The target is an antitoxin SocA-like Panacea domain-containing protein from the Terrabacteria group, possibly a single domain of it: MTEKKYLTTVENIIALMKEEIENISPLRLQKTLYFLFAYYGASYGQLYKSKEYEVSQNESLNLPEYLFDAKFEAWQYGPVIREVYMNNKHSLDYNDIDFSMSNFEIEDKTMQQEITEYLREIIRSTLKISDFGLVERSHEDEEWKNNITQQEVMKNDGIINEYIELVNA

The starting design is an 83-residue minibinder: MSSDLSPAAQAYLERARREFIEELVEEFAPDDPELAAAARELLEELGLTLEEFAREQGQTPEEAISWFAFELEEAYWEARRAQ

Predicted complex (target, then binder):
């Protein structure tokens, strides 16, 4: 079974966020990327890992383990992808692309649409919460707590494993 | 800053800047006295109200506060790593 590690790029997901959010503050950008990464991994990427073909009978559904190539650091104000932070800080036209499902590393167009709607649902849910409310929510996660002492890199599977409990409850 | 302002006007601006500092510190560092001290030092050097700060950045107040949170975090870690 061929390993497709990443569904898409972080830039494509930021473009999706811009379809739903008119003005994205720097804090909201990072927290929403984090929640999208965690929920995708728990809801779809976990199926890929738990799906030795004998469990699901659906060998053709080969979903990438991760939403994008993420390197979240545990910052005081929640998880942050440093590269995104630096690009957003220093570039006037950072992430000037249109969102496209054709950039997803899956072939099934129905699944592309299903995943996209799931991601939009999550984005819309974050809009019901203030920026600092999102920060406080991210502080509840053990992977953040374990890495905040020295602004360390959070483990992607550690993030996702906490969220498996949330999506299966 | 203007030397032509009356003492009452100068006192008003000083209070407004101090209030801005304490509001931000309470928002960003409610439980971290080292972070709070770093925030006060940085904001004192700016000497601005929220409106002045946002206007100088060409940003909405929400964007400006969000960027300030990240500037504060960078200053905090620079101070910790220097020790």
């Amino acid at each position: 079974m061929t390993e497709k590690k990443y569904l898409t790029t972080v830039e494509n997901i930021i473009a999706l966020m811009k379809e739903e959010i008119e003005n994205i503050s720097p804090l909201r950008l990072q927290k929403t990327l984090y929640f999208l990464f965690a929920y995708y991994g728990a809801s779809y990427g976990q199926l890929y890992k738990s799906k030795e073909y004998e469990v699901s009978q659906n060998e053709s559904l080969n979903l990438p383990e991760y939403l994008f190539d993420a390197k979240f650091e545990a910052w005081q104000y929640g998880p942050v992808i440093r590269e995104v932070y630096m690009n957003n800080k220093h570039s006037l036209d950072y992430n000037d692309i249109d969102f496209s499902m054709s950039n997803f590393e899956i072939e099934d167009k129905t699944m592309q649409q299903e995943i996209t709607e799931y991601l939009r649902e999550i984005i819309r849910s974050t809009l019901k919460i203030s920026d600092f409310g999102l920060v406080e929510r991210s502080h509840e996660d053990e992977e953040w707590k374990n890495n905040i002492t020295q602004q360390e890199v959070m483990k992607n599977d550690g993030i996702i494993n906490e969220y498996i409990e949330l999506v299966n409850a | 800053m203007s030397s032509d302002l009356s003492p009452a006007a100068q006192a008003y601006l000083e209070r407004a800047r101090r209030e801005f500092i304490e509001e931000l510190v309470e928002e960003f560092a409610p439980d971290d006295p080292e972070l709070a001290a770093a925030a006060r030092e940085l904001l004192e050097e700016l000497g601005l109200t929220l409106e002045e700060f946002a206007r100088e950045q060409g940003q909405t107040p929400e964007e400006a506060i969000s960027w300030f949170a990240f500037e504060l975090e960078e200053a905090y870690w620079e101070a910790r790593r220097a020790q």

The site spans target helix residues Pro26, Leu27, Tyr85, Lys89 and Phe132 and loop residues Trp75, Gln76, Tyr77 and Gln151. The binder meets it mainly through helix 4, with help from helix 1. Every structure and outcome described here is computed rather than measured.

The first mutant is E27F/F28M/W77T. Binder Glu27 and Phe28 lie against target Phe132, Phe28 also contacts target Tyr77, and binder Trp77 covers target Gln150 and Gln151. This mutant is predicted to bind worse than the starting design, which remains the running best. It has no reliable pose, so the cause is unclear.

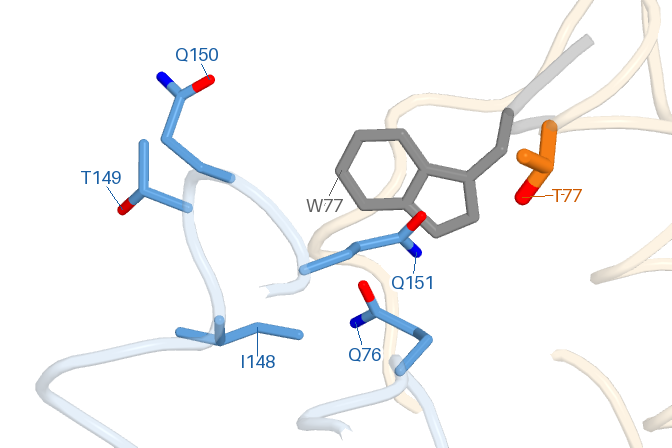
W77T is shown near target Gln150 and Gln151, with the old side chain gray, the new one orange and target residues blue. The close-ups each come from a single predicted structure, whose polar contacts are dashed; the description keeps to bonds found in a majority of the models.

A69M/E71D/L72P alters helix 4, where Ala69 rests on target Tyr77, Leu72 grazes it, and Glu71 forms a salt bridge with target Lys89. The computed verdict is detrimental. No dependable complex emerges; proline may disrupt the helix, although its effect is not isolated.

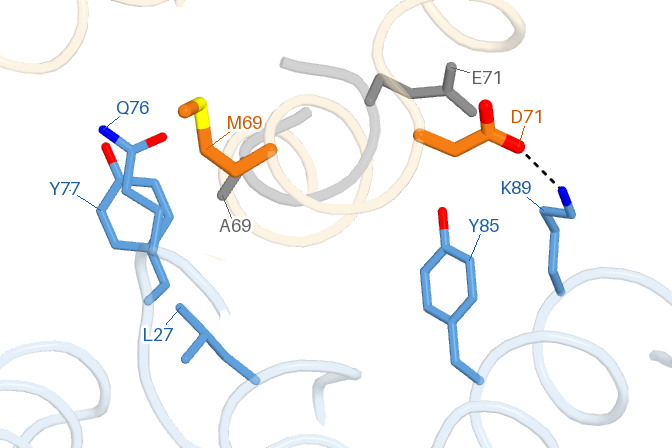
E71D and A69M are shown with target Tyr77, Tyr85 and Lys89.

E27Y replaces the glutamate lying against target Phe132 with an aromatic residue. Predicted binding becomes neither stronger nor weaker, and the change is not kept. Tyrosine retains that contact, suggesting that the packing needs no charge, while binder Glu73 loses its hydrogen bond to the target Tyr77 backbone.

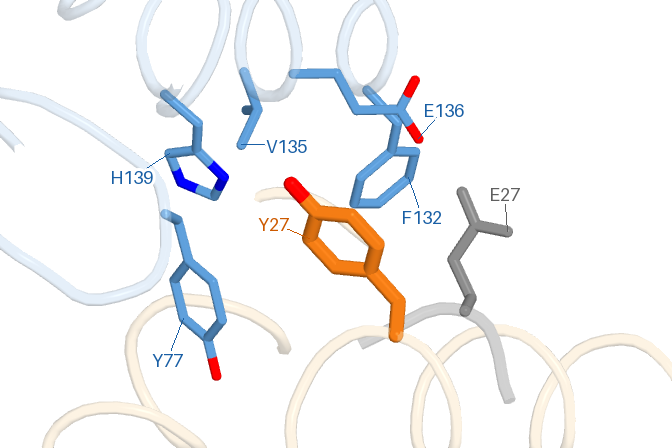
E27Y is shown with target Tyr77 and Phe132.

E62W puts a large ring on helix 4, where glutamate only brushes target Ser25. Modelled binding suffers. The binder cannot be placed with confidence, and the slight original contact does not explain why.

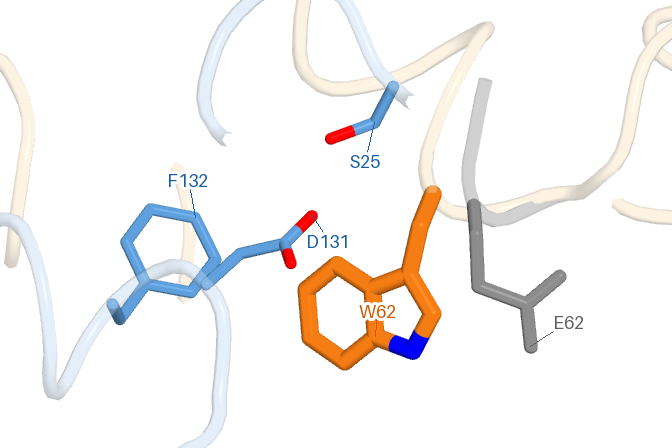
E62W is shown with target Ser25, Asp131 and Phe132.

E73L replaces a helix 4 glutamate that lies against target Trp75 and Gln76 and hydrogen-bonds to target Gln151 and the backbone of Gln76 and Tyr77. The binder bearing it is expected to stick less well than the running best. Its pose is uncertain, plausibly because a leucine side chain cannot make those hydrogen bonds.

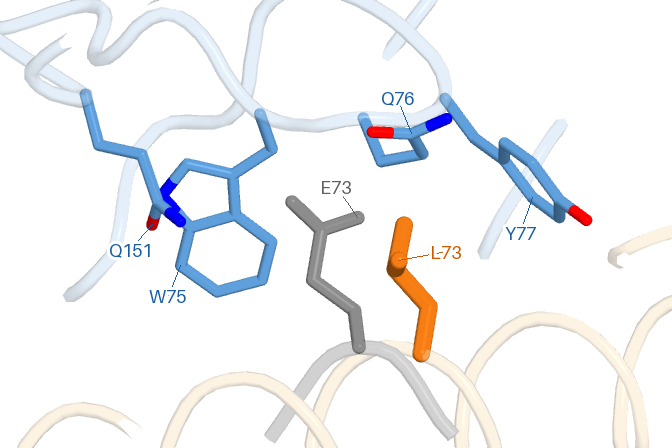
E73L is shown with target Trp75, Gln76, Tyr77 and Gln151.

L35R adds a positive charge on helix 2, where leucine lightly touches target Gln76 and Tyr77. The prediction is unfavorable. No reliable pose results; arginine may fit poorly where leucine supplied a compact, nonpolar surface.

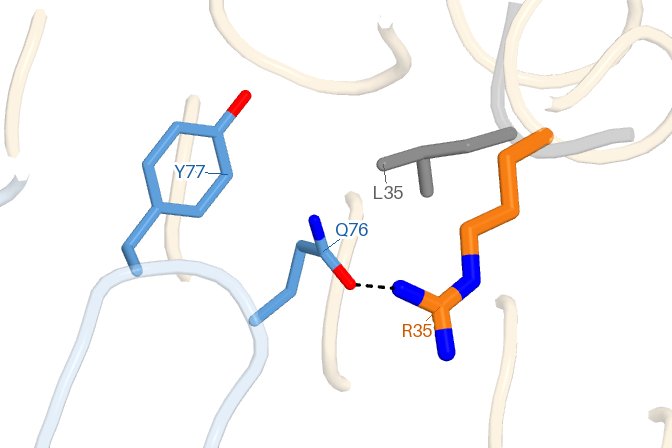
L35R is shown with target Gln76 and Tyr77.

F28Y/Q57T/W77Y changes the binder's Phe28, against target Tyr77 and Phe132, its Trp77, against target Gln150 and Gln151, and its Gln57, on helix 3 without lasting target contact. The likely effect is weaker predicted binding. The complex is poorly defined, and no single change can be blamed.

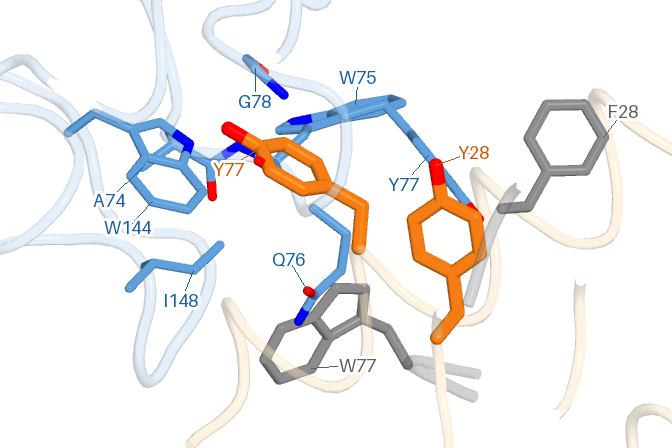
W77Y and F28Y, laid onto the earlier design's pose, are shown with target Trp75, Gln76 and Tyr77.

E73N substitutes a shorter, neutral amide for the glutamate bonded to target Gln76, Tyr77 and Gln151. Predicted binding improves greatly, and this mutant becomes the running best. Asn73 keeps the packing against target Trp75 and Gln76 and the hydrogen bonds to the Gln76 backbone and Gln151, but not the bond to Tyr77. Elsewhere, binder Ser66 gains a hydrogen bond to target Ser25, binder Glu63 meets target Pro26, and binder Glu74 trades its bonds to target Tyr85 and Lys89 for contact with Trp75. Asparagine probably satisfies the loop's polar groups, as leucine cannot, without the cost of partly burying a charge.

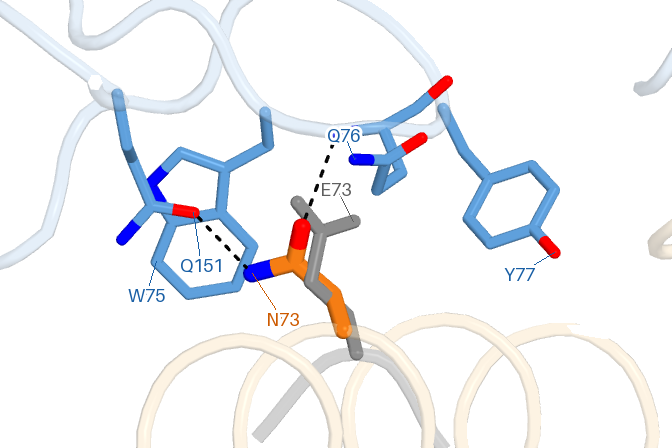
E73N is shown with target Trp75, Gln76, Tyr77 and Gln151.

F70W/W77N/R81F falls entirely on helix 4. Binder Phe70 sits among target Pro26, Leu27, Gln30, Trp75, Val80 and Tyr85. Binder Trp77 spans target Thr149 to Gln151 and hydrogen-bonds to Gln151, which binder Arg81 grazes. The mutant is predicted to bind far worse than the running best. It adopts no trustworthy pose; tryptophan may crowd the space around position 70, but the other changes could also contribute.

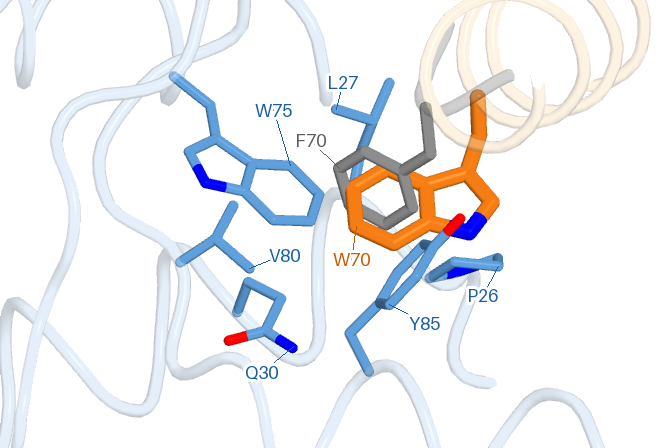
F70W is shown with target Pro26, Leu27, Trp75 and Tyr85.

F20M/E27T/W77Q changes binder Phe20, on helix 1 with no persistent target contact, Glu27, against target Phe132, and Trp77, along target Thr149 to Gln151. The computed verdict is strongly beneficial, and all three changes join E73N in the running best. Met20 makes no lasting target contact, Thr27 still meets Phe132, and Gln77 both touches and hydrogen-bonds to Gln151. The contacts of binder Phe70 with target Gln30 and binder Glu74 with target Trp75 disappear, as does the salt bridge from binder Glu71 to target Lys89. Glutamine may suit the polar loop better than a bulky ring, but the contacts do not explain the gain, and no change earns sole credit.

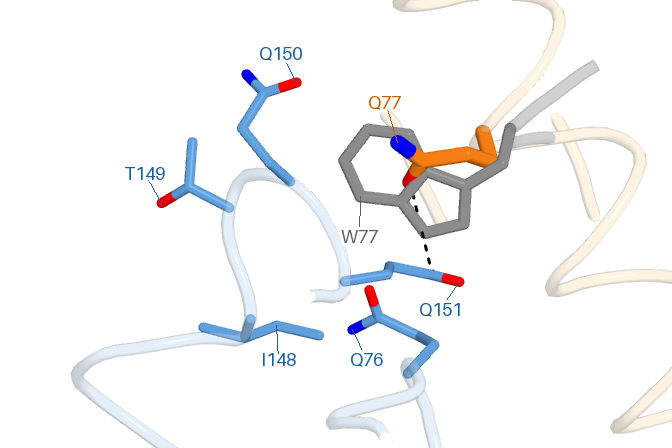
W77Q is shown with target Thr149, Gln150 and Gln151.

E62D shortens the acidic side chain that skims target Ser25. The expected effect is much weaker binding. Asp62 lies close to target Asp131, and binder Leu35 loses contact with target Gln76. Repulsion between the acids is a plausible cause, although the loss with uncharged tryptophan suggests that shape also matters here.

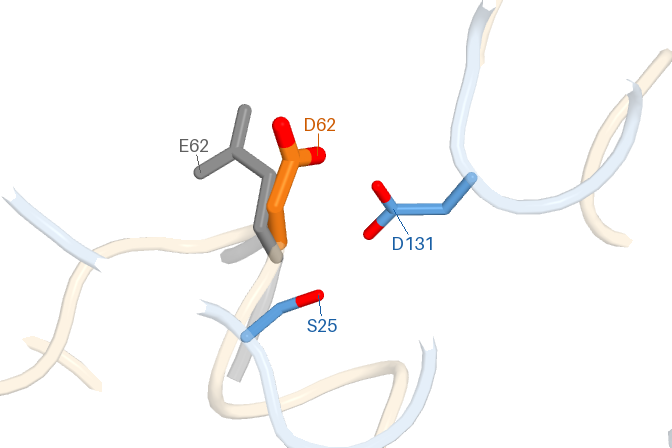
E62D is shown with target Ser25 and Asp131.

T49A/E63Q/E74D involves binder Glu63, now only brushing target Pro26, along with the binder's loop residue Thr49 and its Glu74, neither in steady contact with the target. Modelled binding suffers badly. The pose becomes uncertain, which these sparse contacts do not account for.

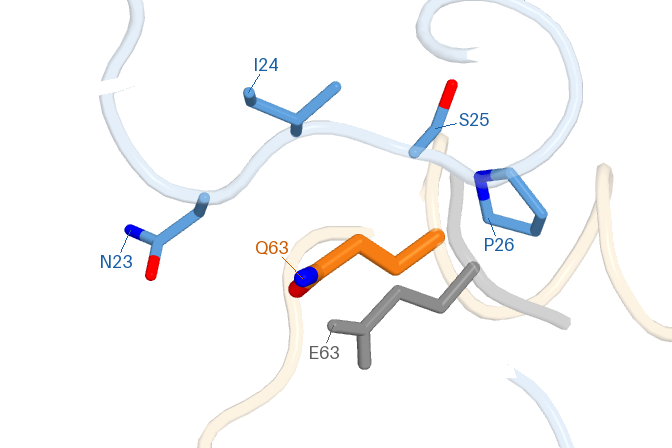
E63Q is shown with target Ser25 and Pro26.

E63Q/F70L/E74D combines two of those changes with replacement of binder Phe70, which rests on target Pro26, Leu27, Trp75 and Tyr85. This binder is predicted to hold the target far less well than the running best. No reliable complex forms; the lost ring, the repeated changes or both may be responsible.

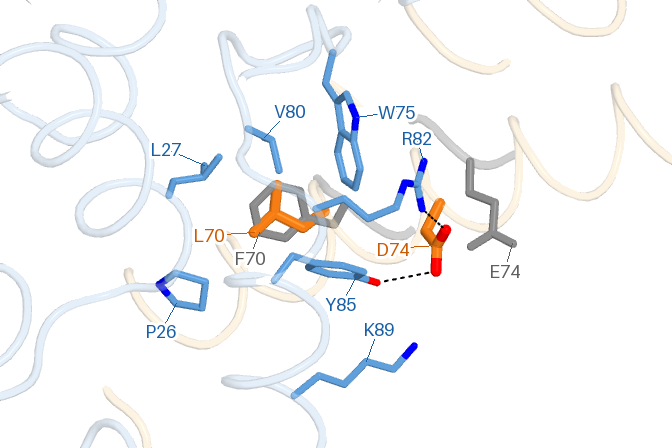
F70L and E74D are shown with target Trp75, Tyr85 and Lys89.

F70L alone exchanges that same ring for a smaller, branched side chain. The computed verdict is strongly detrimental. Leu70 reaches the same target residues, and binder Glu74 regains its bonds to target Tyr85 and Lys89. However, binder Leu72, Asn73 and Gln77 lose packing against target Tyr77, Gln76 and Gln151, respectively. Phenylalanine's size and flat shape probably help seat the helix against these loops.

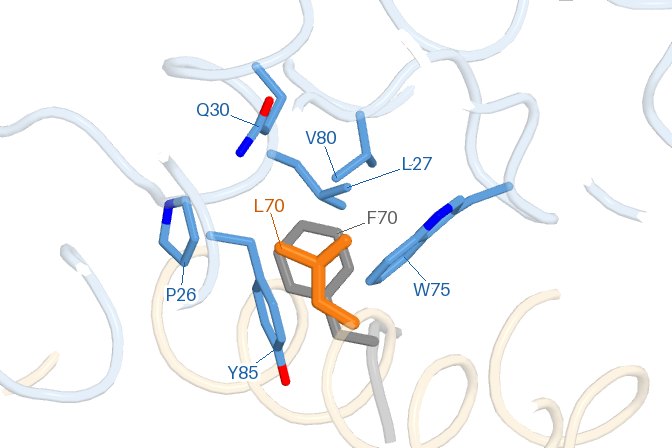
F70L is shown with target Pro26, Leu27, Trp75 and Tyr85.

Q77E converts the amide that touches and hydrogen-bonds to target Gln151 into a similarly sized acid. Predicted binding gets much weaker. The binder has no dependable placement, perhaps because glutamate brings a charge to the loop and its side chain cannot donate a hydrogen bond.

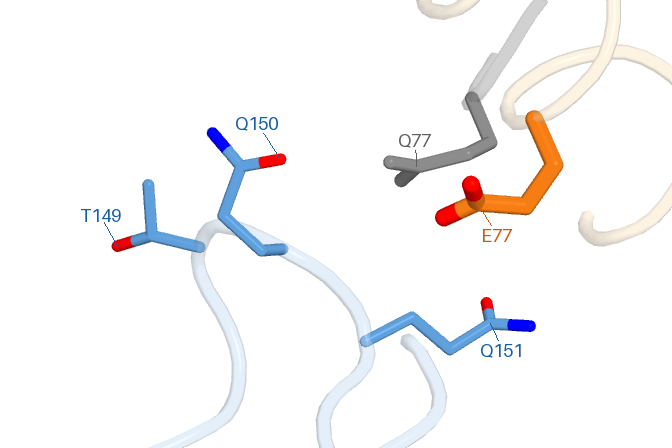
Q77E is shown with target Thr149, Gln150 and Gln151.

The best design overall carries F20M/E27T/E73N/W77Q, has a confidently modelled interface and is predicted to bind far better than the start: MSSDLSPAAQAYLERARREMIEELVETFAPDDPELAAAARELLEELGLTLEEFAREQGQTPEEAISWFAFELNEAYQEARRAQ

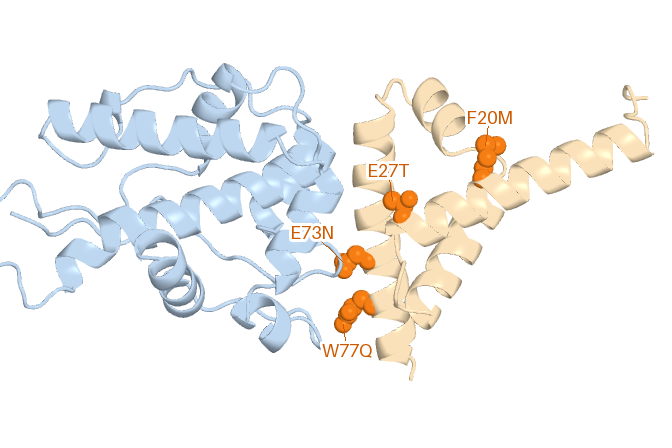
The final complex is shown with the target pale blue, the binder pale orange and side chains that differ from the start as orange spheres.

The predictions favor a binder whose helix 4 combines aromatic packing with neutral hydrogen bonding. They favor phenylalanine at 70 against target Pro26, Leu27, Trp75 and Tyr85, asparagine at 73 for the target Gln76 backbone and Gln151, and glutamine at 77 for Gln151. Binder Ser66 bonds to target Ser25 and Leu27, and binder Trp67 covers target Pro26, Tyr85, Asn88 and Lys89, although neither position is varied. Binder Phe28, Ile65, Ala69 and Leu72 supply nonpolar packing around target Tyr77 and Phe132, while position 27 accepts several side chains. The predictions disfavor leucine at 70 or 73, an acid at 73 or 77, arginine at 35, and aspartate or tryptophan in place of Glu62.